Minibinder design against a YacL family protein

The target is a YacL family protein from Neptunomonas phycophila.

Target sequence: MEYDFYIDDLNHPTARCSMESEAIGRWLTDECTSIAQSEHLLRVITELIHQKRFDYQQASEDWLLRMTGTDVEVVANTLGFEPDVELPEDLSFYDLESMAGCGLEDFKALIENWLIFLAEC

Starting binder: EERYIRFRGGGDSEAAILILMYSILLDFYFDVEDEEDEDDEESKEIREILESLLEEFRELIRARREAKKKKKKND

All structures and binding effects described here come from computation, not measurement.

Round 1 mutates the starting binder, the first parent, from F to E at position 30 and R to L at position 65. F30 lies against target T46, E47, H50 and K52, and R65 against target I35, L118 and A119. Compared with the parent, predicted binding is judged far worse. No reliable pose emerges. A charge near target E47 or the loss of R65's backbone hydrogen bond could be responsible.

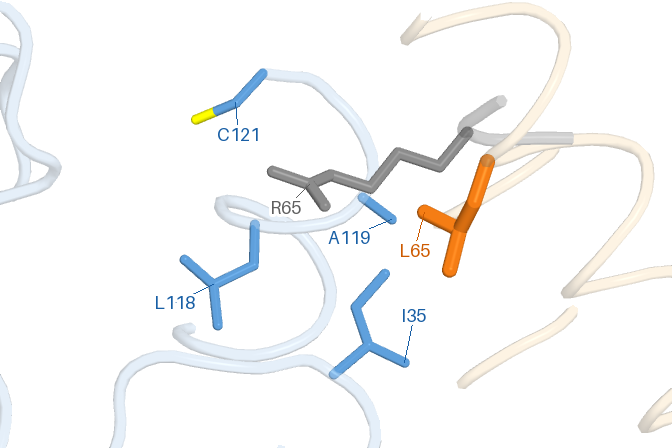
R (gray) to L (orange) at position 65, overlaid on the parent's pose, with target I35, L118, A119 and C121 in blue. Here and below, any dashes link polar atoms that lie close in one sampled model; a bond that most other predictions lack is treated as absent in the text.

Round 2 changes D to T at position 27 and R to K at position 65. D27 hydrogen-bonds to target H50 and pairs with K108, while R65 bonds to the target's L118 backbone. This binder is expected to hold about as tightly as the parent, which stays. T27 keeps H50 but loses K108, and K65 bonds to the L118 and C121 backbones, perhaps compensating.

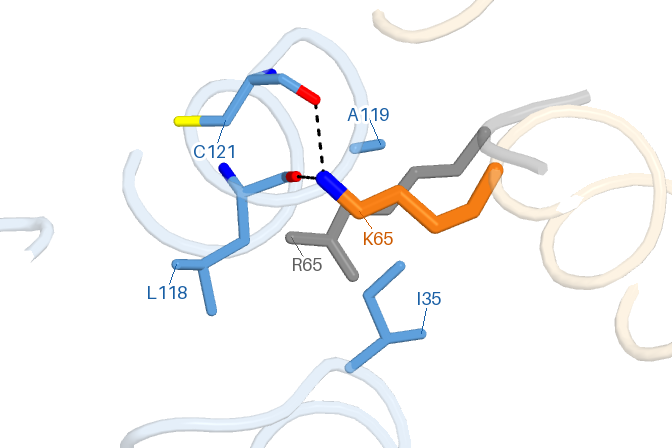
R to K at position 65, with target I35, L118, A119 and C121.

Round 3 changes I to V at position 19 and D to E at position 31. I19 rests on target L115 and I116, and D31 grazes target H50. The variant is a stronger predicted hit and becomes the parent. V19 keeps both contacts and adds target E112, while E31 settles against H50. Either valine's compactness or glutamate's reach may help.

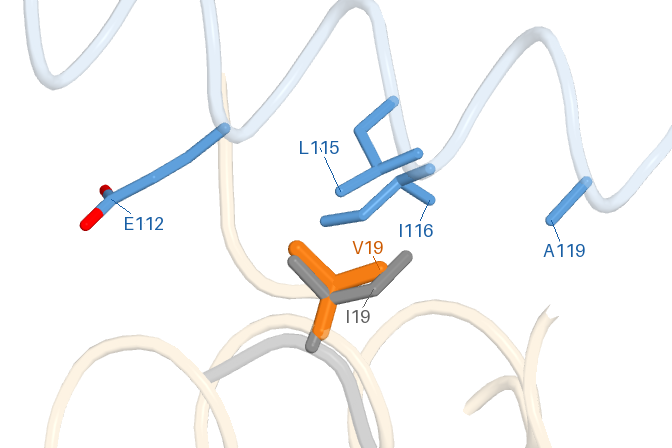
I to V at position 19, with target E112, L115 and I116.

Round 4 changes L to K at position 26, I to Y at position 61 and R to K at position 62. On the target, L26 touches L42, R43 and T46, I61 touches I35, and R62 forms a salt bridge with E39. With these mutations, the modelled binder becomes far weaker and is dropped. It has no dependable placement, possibly because nonpolar contacts receive both a charge and a bulky ring.

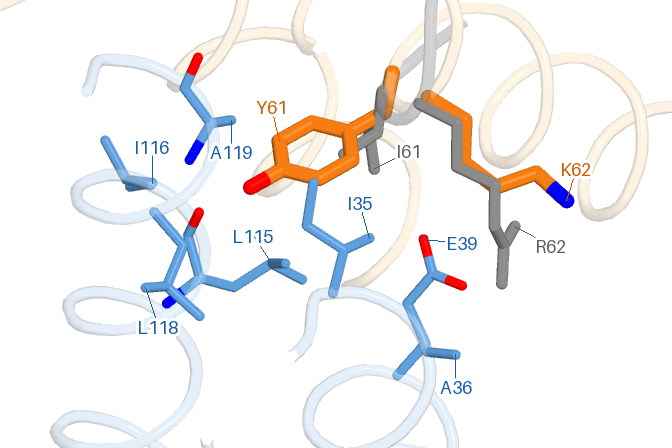
I to Y at position 61 and R to K at position 62, overlaid on the parent's pose near target I35 and E39.

Round 5 changes A to L at position 16, L to E at position 26 and K to Y at position 68. A16 meets target I116, L26 the target's L42 patch, and K68 target E120. Predicted affinity declines sharply, so the parent stays. The pose is unresolved. Burying a charge at position 26 is again a plausible cause, though the other mutations may contribute.

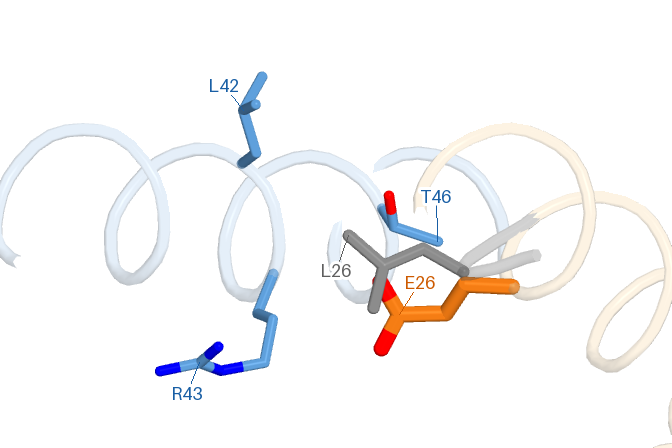
L to E at position 26, with target L42, R43 and T46.

Round 6 changes R to K at position 8 and K to R at position 72. R8 has no lasting contact, and K72 only brushes target N11 and C121. In prediction, the mutant looks like a wash and is not kept. K8 stays free and R72 leans on C121, suggesting that these charge-preserving swaps at the edge matter little.

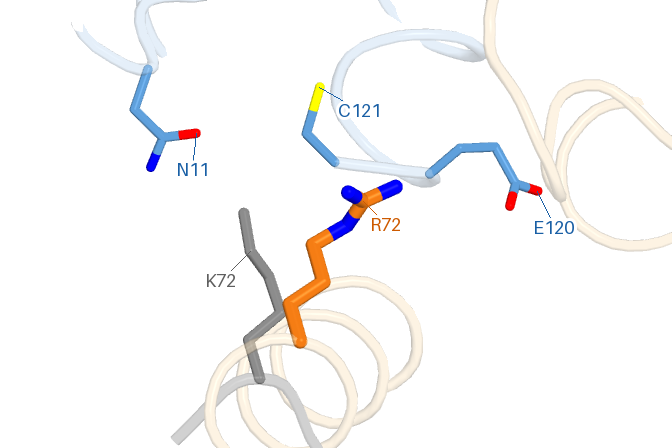
K to R at position 72, with target N11, E120 and C121.

Round 7 changes A to F at position 15, E to Y at position 33 and R to Y at position 65. On the target, A15 touches E120, E33 touches K52, and R65 hydrogen-bonds to the L118 and C121 backbones. Computed binding is judged worse, and the parent stands. F15 adds target A119 and Y33 bonds to K52, but Y65 makes neither backbone bond, and binder S13 loses its bond to E120. Those losses may outweigh the added packing.

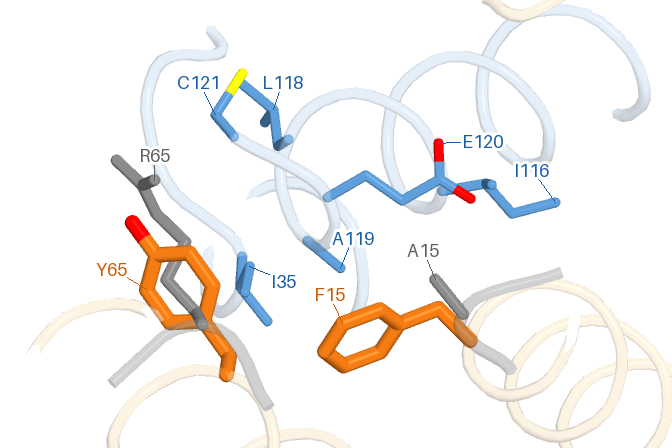
R to Y at position 65 and A to F at position 15, with target I35, A119 and E120.

Round 8 changes K to S at position 68 and K to R at position 72. K68 lies against target E120, and K72 skims target N11 and C121. The binder is predicted to bind more tightly and becomes the parent. S68 keeps E120 and hydrogen-bonds to the target's A119 backbone, R72 makes only glancing contact, and binder R62 gains target I35. Serine may allow a closer approach, although it is never tested alone.

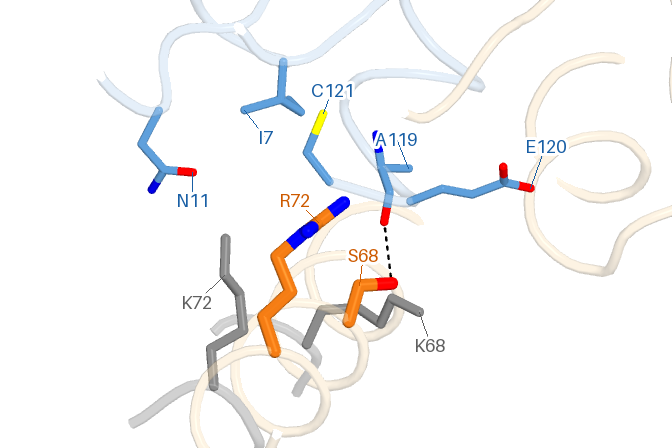
K to S at position 68 and K to R at position 72, with target A119, E120 and C121.

Round 9 changes A to M at position 15 and A to Y at position 16. These alanines touch target E120 and I116, respectively. The result is a comparable predicted hit, and the parent remains. M15 adds target A119 and Y16 keeps I116, but binder S13 loses its bond to E120 and binder D12 nears that like charge. The gains and costs may cancel.

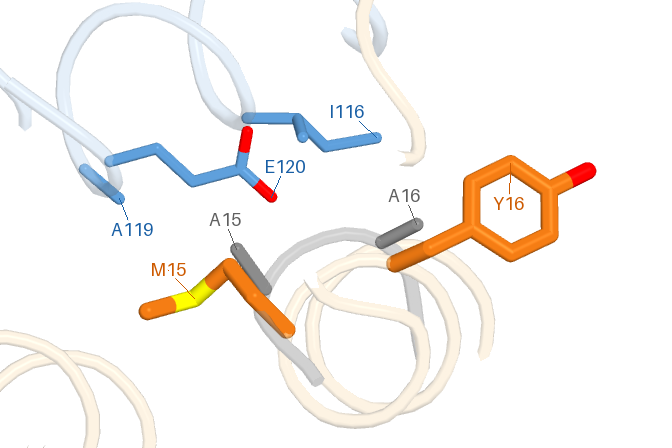
A to M at position 15 and A to Y at position 16, with target I116, A119 and E120.

Round 10 changes R to L at position 3, S to G at position 13 and S to D at position 23. R3 grazes target I7, while S13 and S23 hydrogen-bond to target E120 and E112, respectively. Once mutated, the binder becomes far weaker in prediction and is set aside. It adopts a different pose, with D23 pairing with target K108 but lying near E112. Repulsion there and the missing S13 bond are both possible causes.

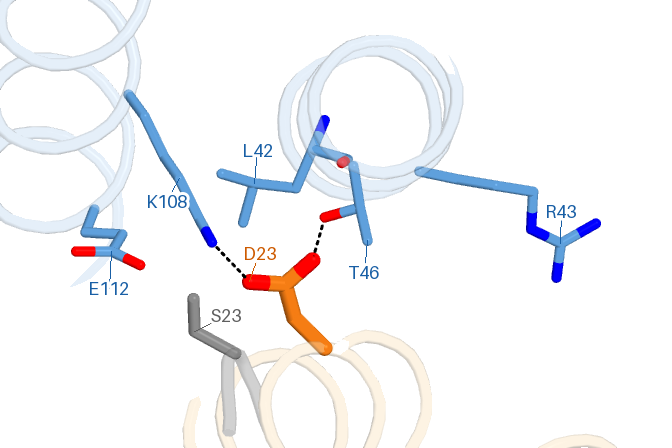
S to D at position 23, with target T46, K108 and E112.

Round 11 changes Y to E at position 4, R to H at position 6 and R to Q at position 65. Y4 touches target Y6, R6 pairs with target D4, and R65 rests on target I35 and A119. Predicted affinity holds steady, and the parent is retained. E4 and H6 make no stable contacts, while Q65 keeps the packing and bonds to the target's L118 backbone. These loop contacts appear dispensable.

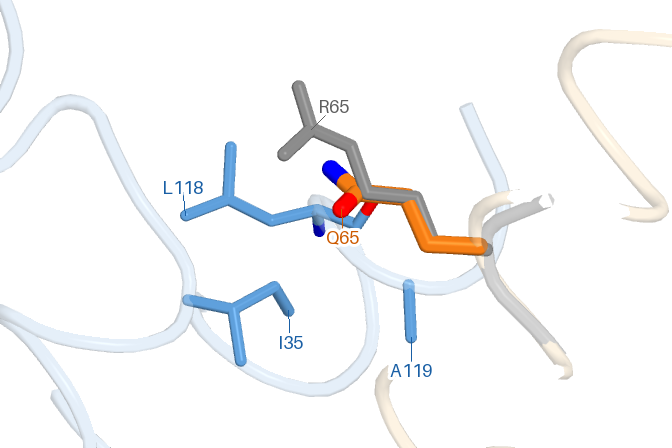
R to Q at position 65, with target I35, L118 and A119.

Round 12 changes V to L at position 19 and S to Y at position 68. V19 sits on target E112, L115 and I116, and S68 bonds to the target's A119 backbone. The modelled mutant looks like a large step backward and is discarded. No trustworthy pose is found, and either larger side chain may crowd a close fit.

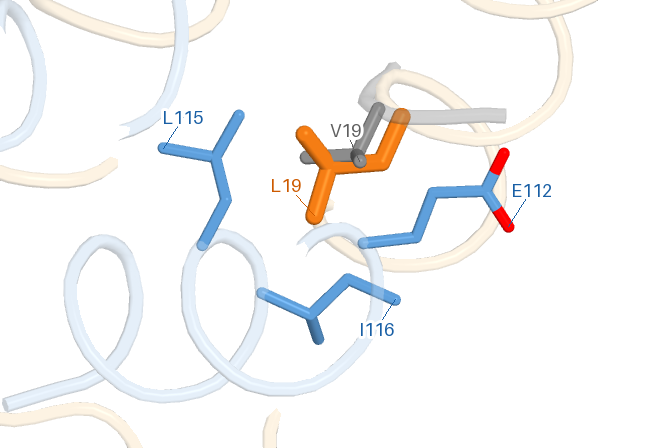
V to L at position 19, overlaid on the parent's pose near target E112, L115 and I116.

Round 13 changes F to L at position 30 and R to A at position 65. F30 spans target R43, T46, E47, H50 and K52, and R65 covers target I35 and A119. Predicted binding is judged equivalent, leaving the parent in place. L30 retains T46, E47 and H50, and A65 retains A119, so smaller nonpolar groups seem sufficient.

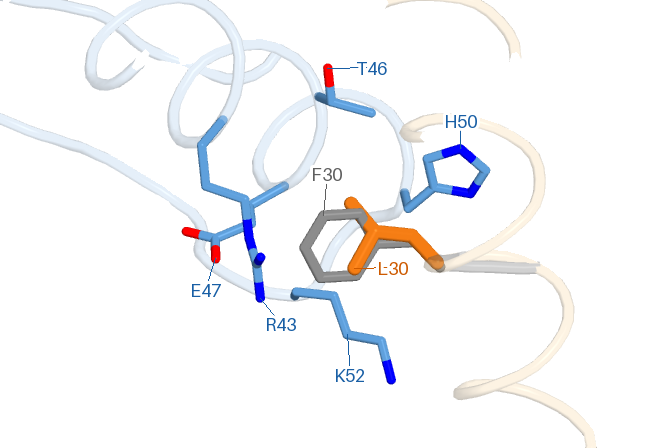
F to L at position 30, with target T46, E47 and H50.

Round 14 changes L to F at position 26 and D to E at position 34. L26 nestles among target L42, R43 and T46, and D34 pairs with target K52. This binder is expected to bind far less tightly and is not carried forward. Its placement is uncertain. The ring may not fit leucine's space, although a disturbed salt bridge cannot be excluded.

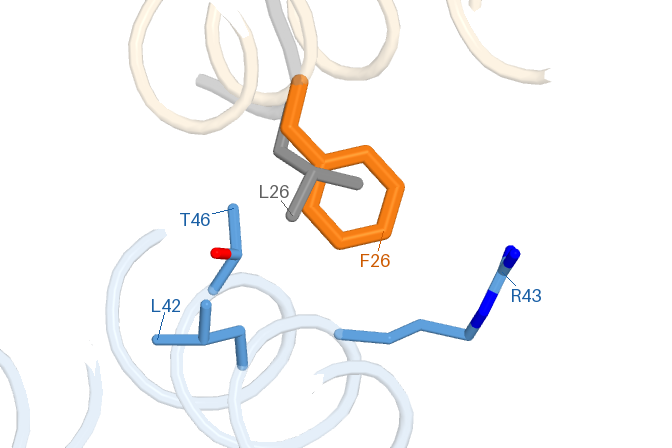
L to F at position 26, with target L42, R43 and T46.

Round 15 changes R to H at position 6, R to V at position 64 and R to H at position 65. On the target, R6 pairs with D4, R64 brushes A119, and R65 touches I35 and A119. This is a stronger predicted hit and becomes the parent. H6 meets target F5, V64 remains peripheral, and H65 keeps the packing while bonding to the target's L118 and A119 backbones. Those bonds may help, but no mutation is isolated.

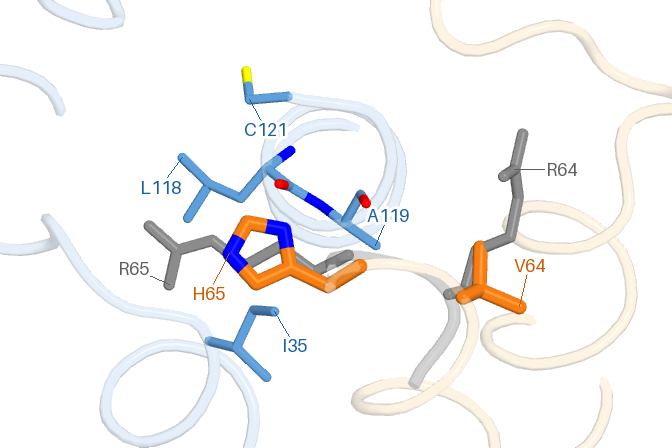
R to H at position 65 and R to V at position 64, with target I35, L118 and A119.

Round 16 changes E to Y at position 2 and H to Y at position 65. Binder E2 grazes target D4, and H65 bonds to the target's L118 and A119 backbones. With both introduced, the modelled binder becomes weaker, so the parent stays. Y2 finds no lasting partner, and Y65 packs without those bonds. As in round 7, tyrosine may be too bulky to sit well here.

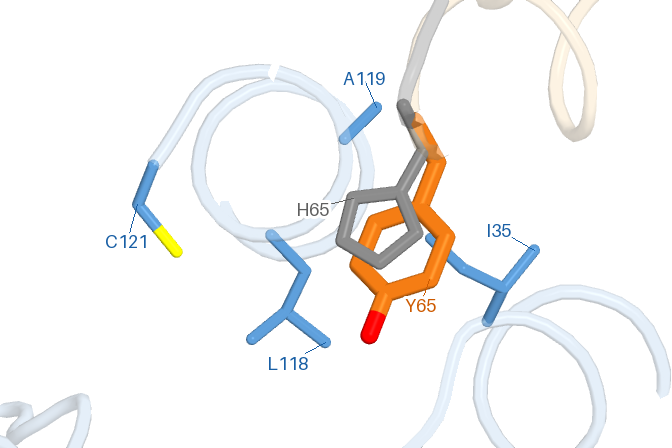
H to Y at position 65, with target I35, L118 and A119.

Round 17 changes H to Y at position 6 and F to S at position 30. H6 touches target F5, and F30 covers the patch from target R43 to K52. Computed affinity is essentially unchanged, and the parent is kept. Binder Y6 has no steady partner, and S30 touches only target H50. The contacts do not explain why so much lost packing costs so little.

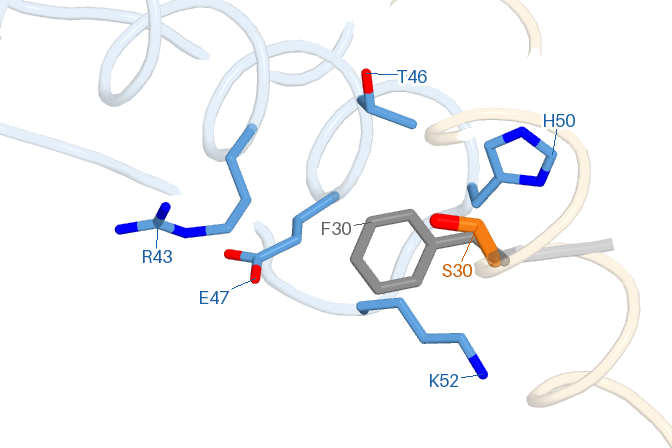
F to S at position 30, with target R43, T46, E47, H50 and K52.

Round 18 changes A to G at position 15 and R to K at position 62. A15 touches target E120, and R62 pairs with target E39. In prediction, the mutant looks like a major setback and is dropped. The pose shifts, leaving G15 just brushing target I35 and K62 without a partner. Glycine may loosen the helix, or lysine may hold E39 less well.

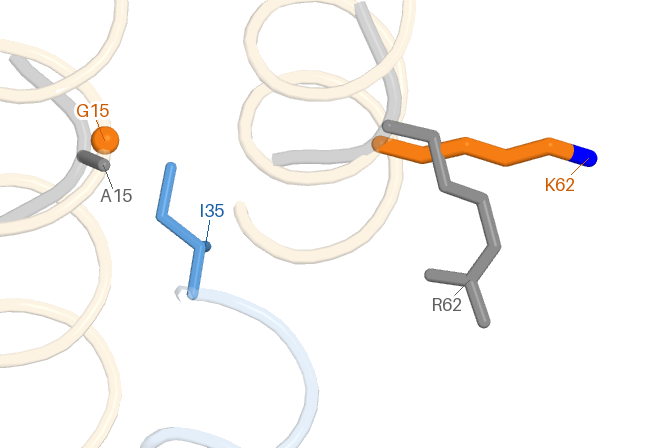
A to G at position 15 and R to K at position 62, with the parent overlaid on the new pose near target I35.

The best design comes from round 15 and is predicted to bind far better than the start. It carries H6, V19, E31, V64, H65, S68 and R72.

Final binder: EERYIHFRGGGDSEAAILVLMYSILLDFYFEVEDEEDEDDEESKEIREILESLLEEFRELIRAVHEASKKKRKND

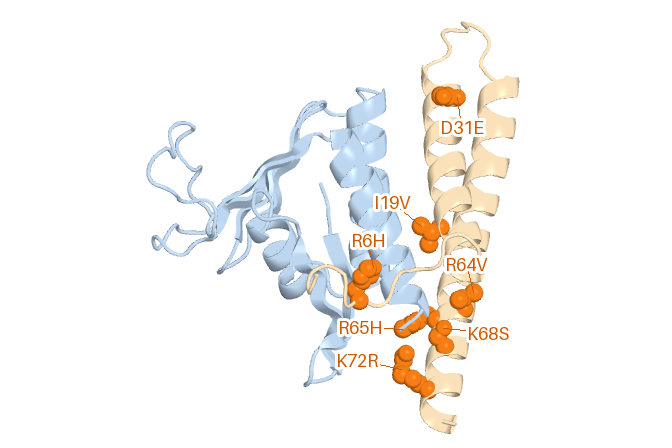
The final complex, with the target pale blue, the binder pale orange and the mutated side chains as orange spheres.

The predictions favor a first helix with closely fitting aliphatic side chains: V19 against target L115 and I116, and L26 against target L42, R43 and T46. Polar contacts surround them, with S13 bonding to target E120, S23 to target E112, D27 to target H50 and K108, and D34 to target K52. On the second helix, they favor I61 against target I35, R62 paired with target E39, a hydrogen-bond donor such as H65 facing the target's L118 and A119 backbones, and a small residue at position 68. Binder positions 4, 6 and 30 are more forgiving.

The predictions disfavor variants with a charge or ring at binder position 26, tyrosine at 65 or 68, an acid at 23 or 30, lysine at 62, leucine at 19, or glycine at 13 or 15. Each of these appears only alongside other mutations, so the warnings that recur, at positions 26, 62, 65 and 68, carry the most weight.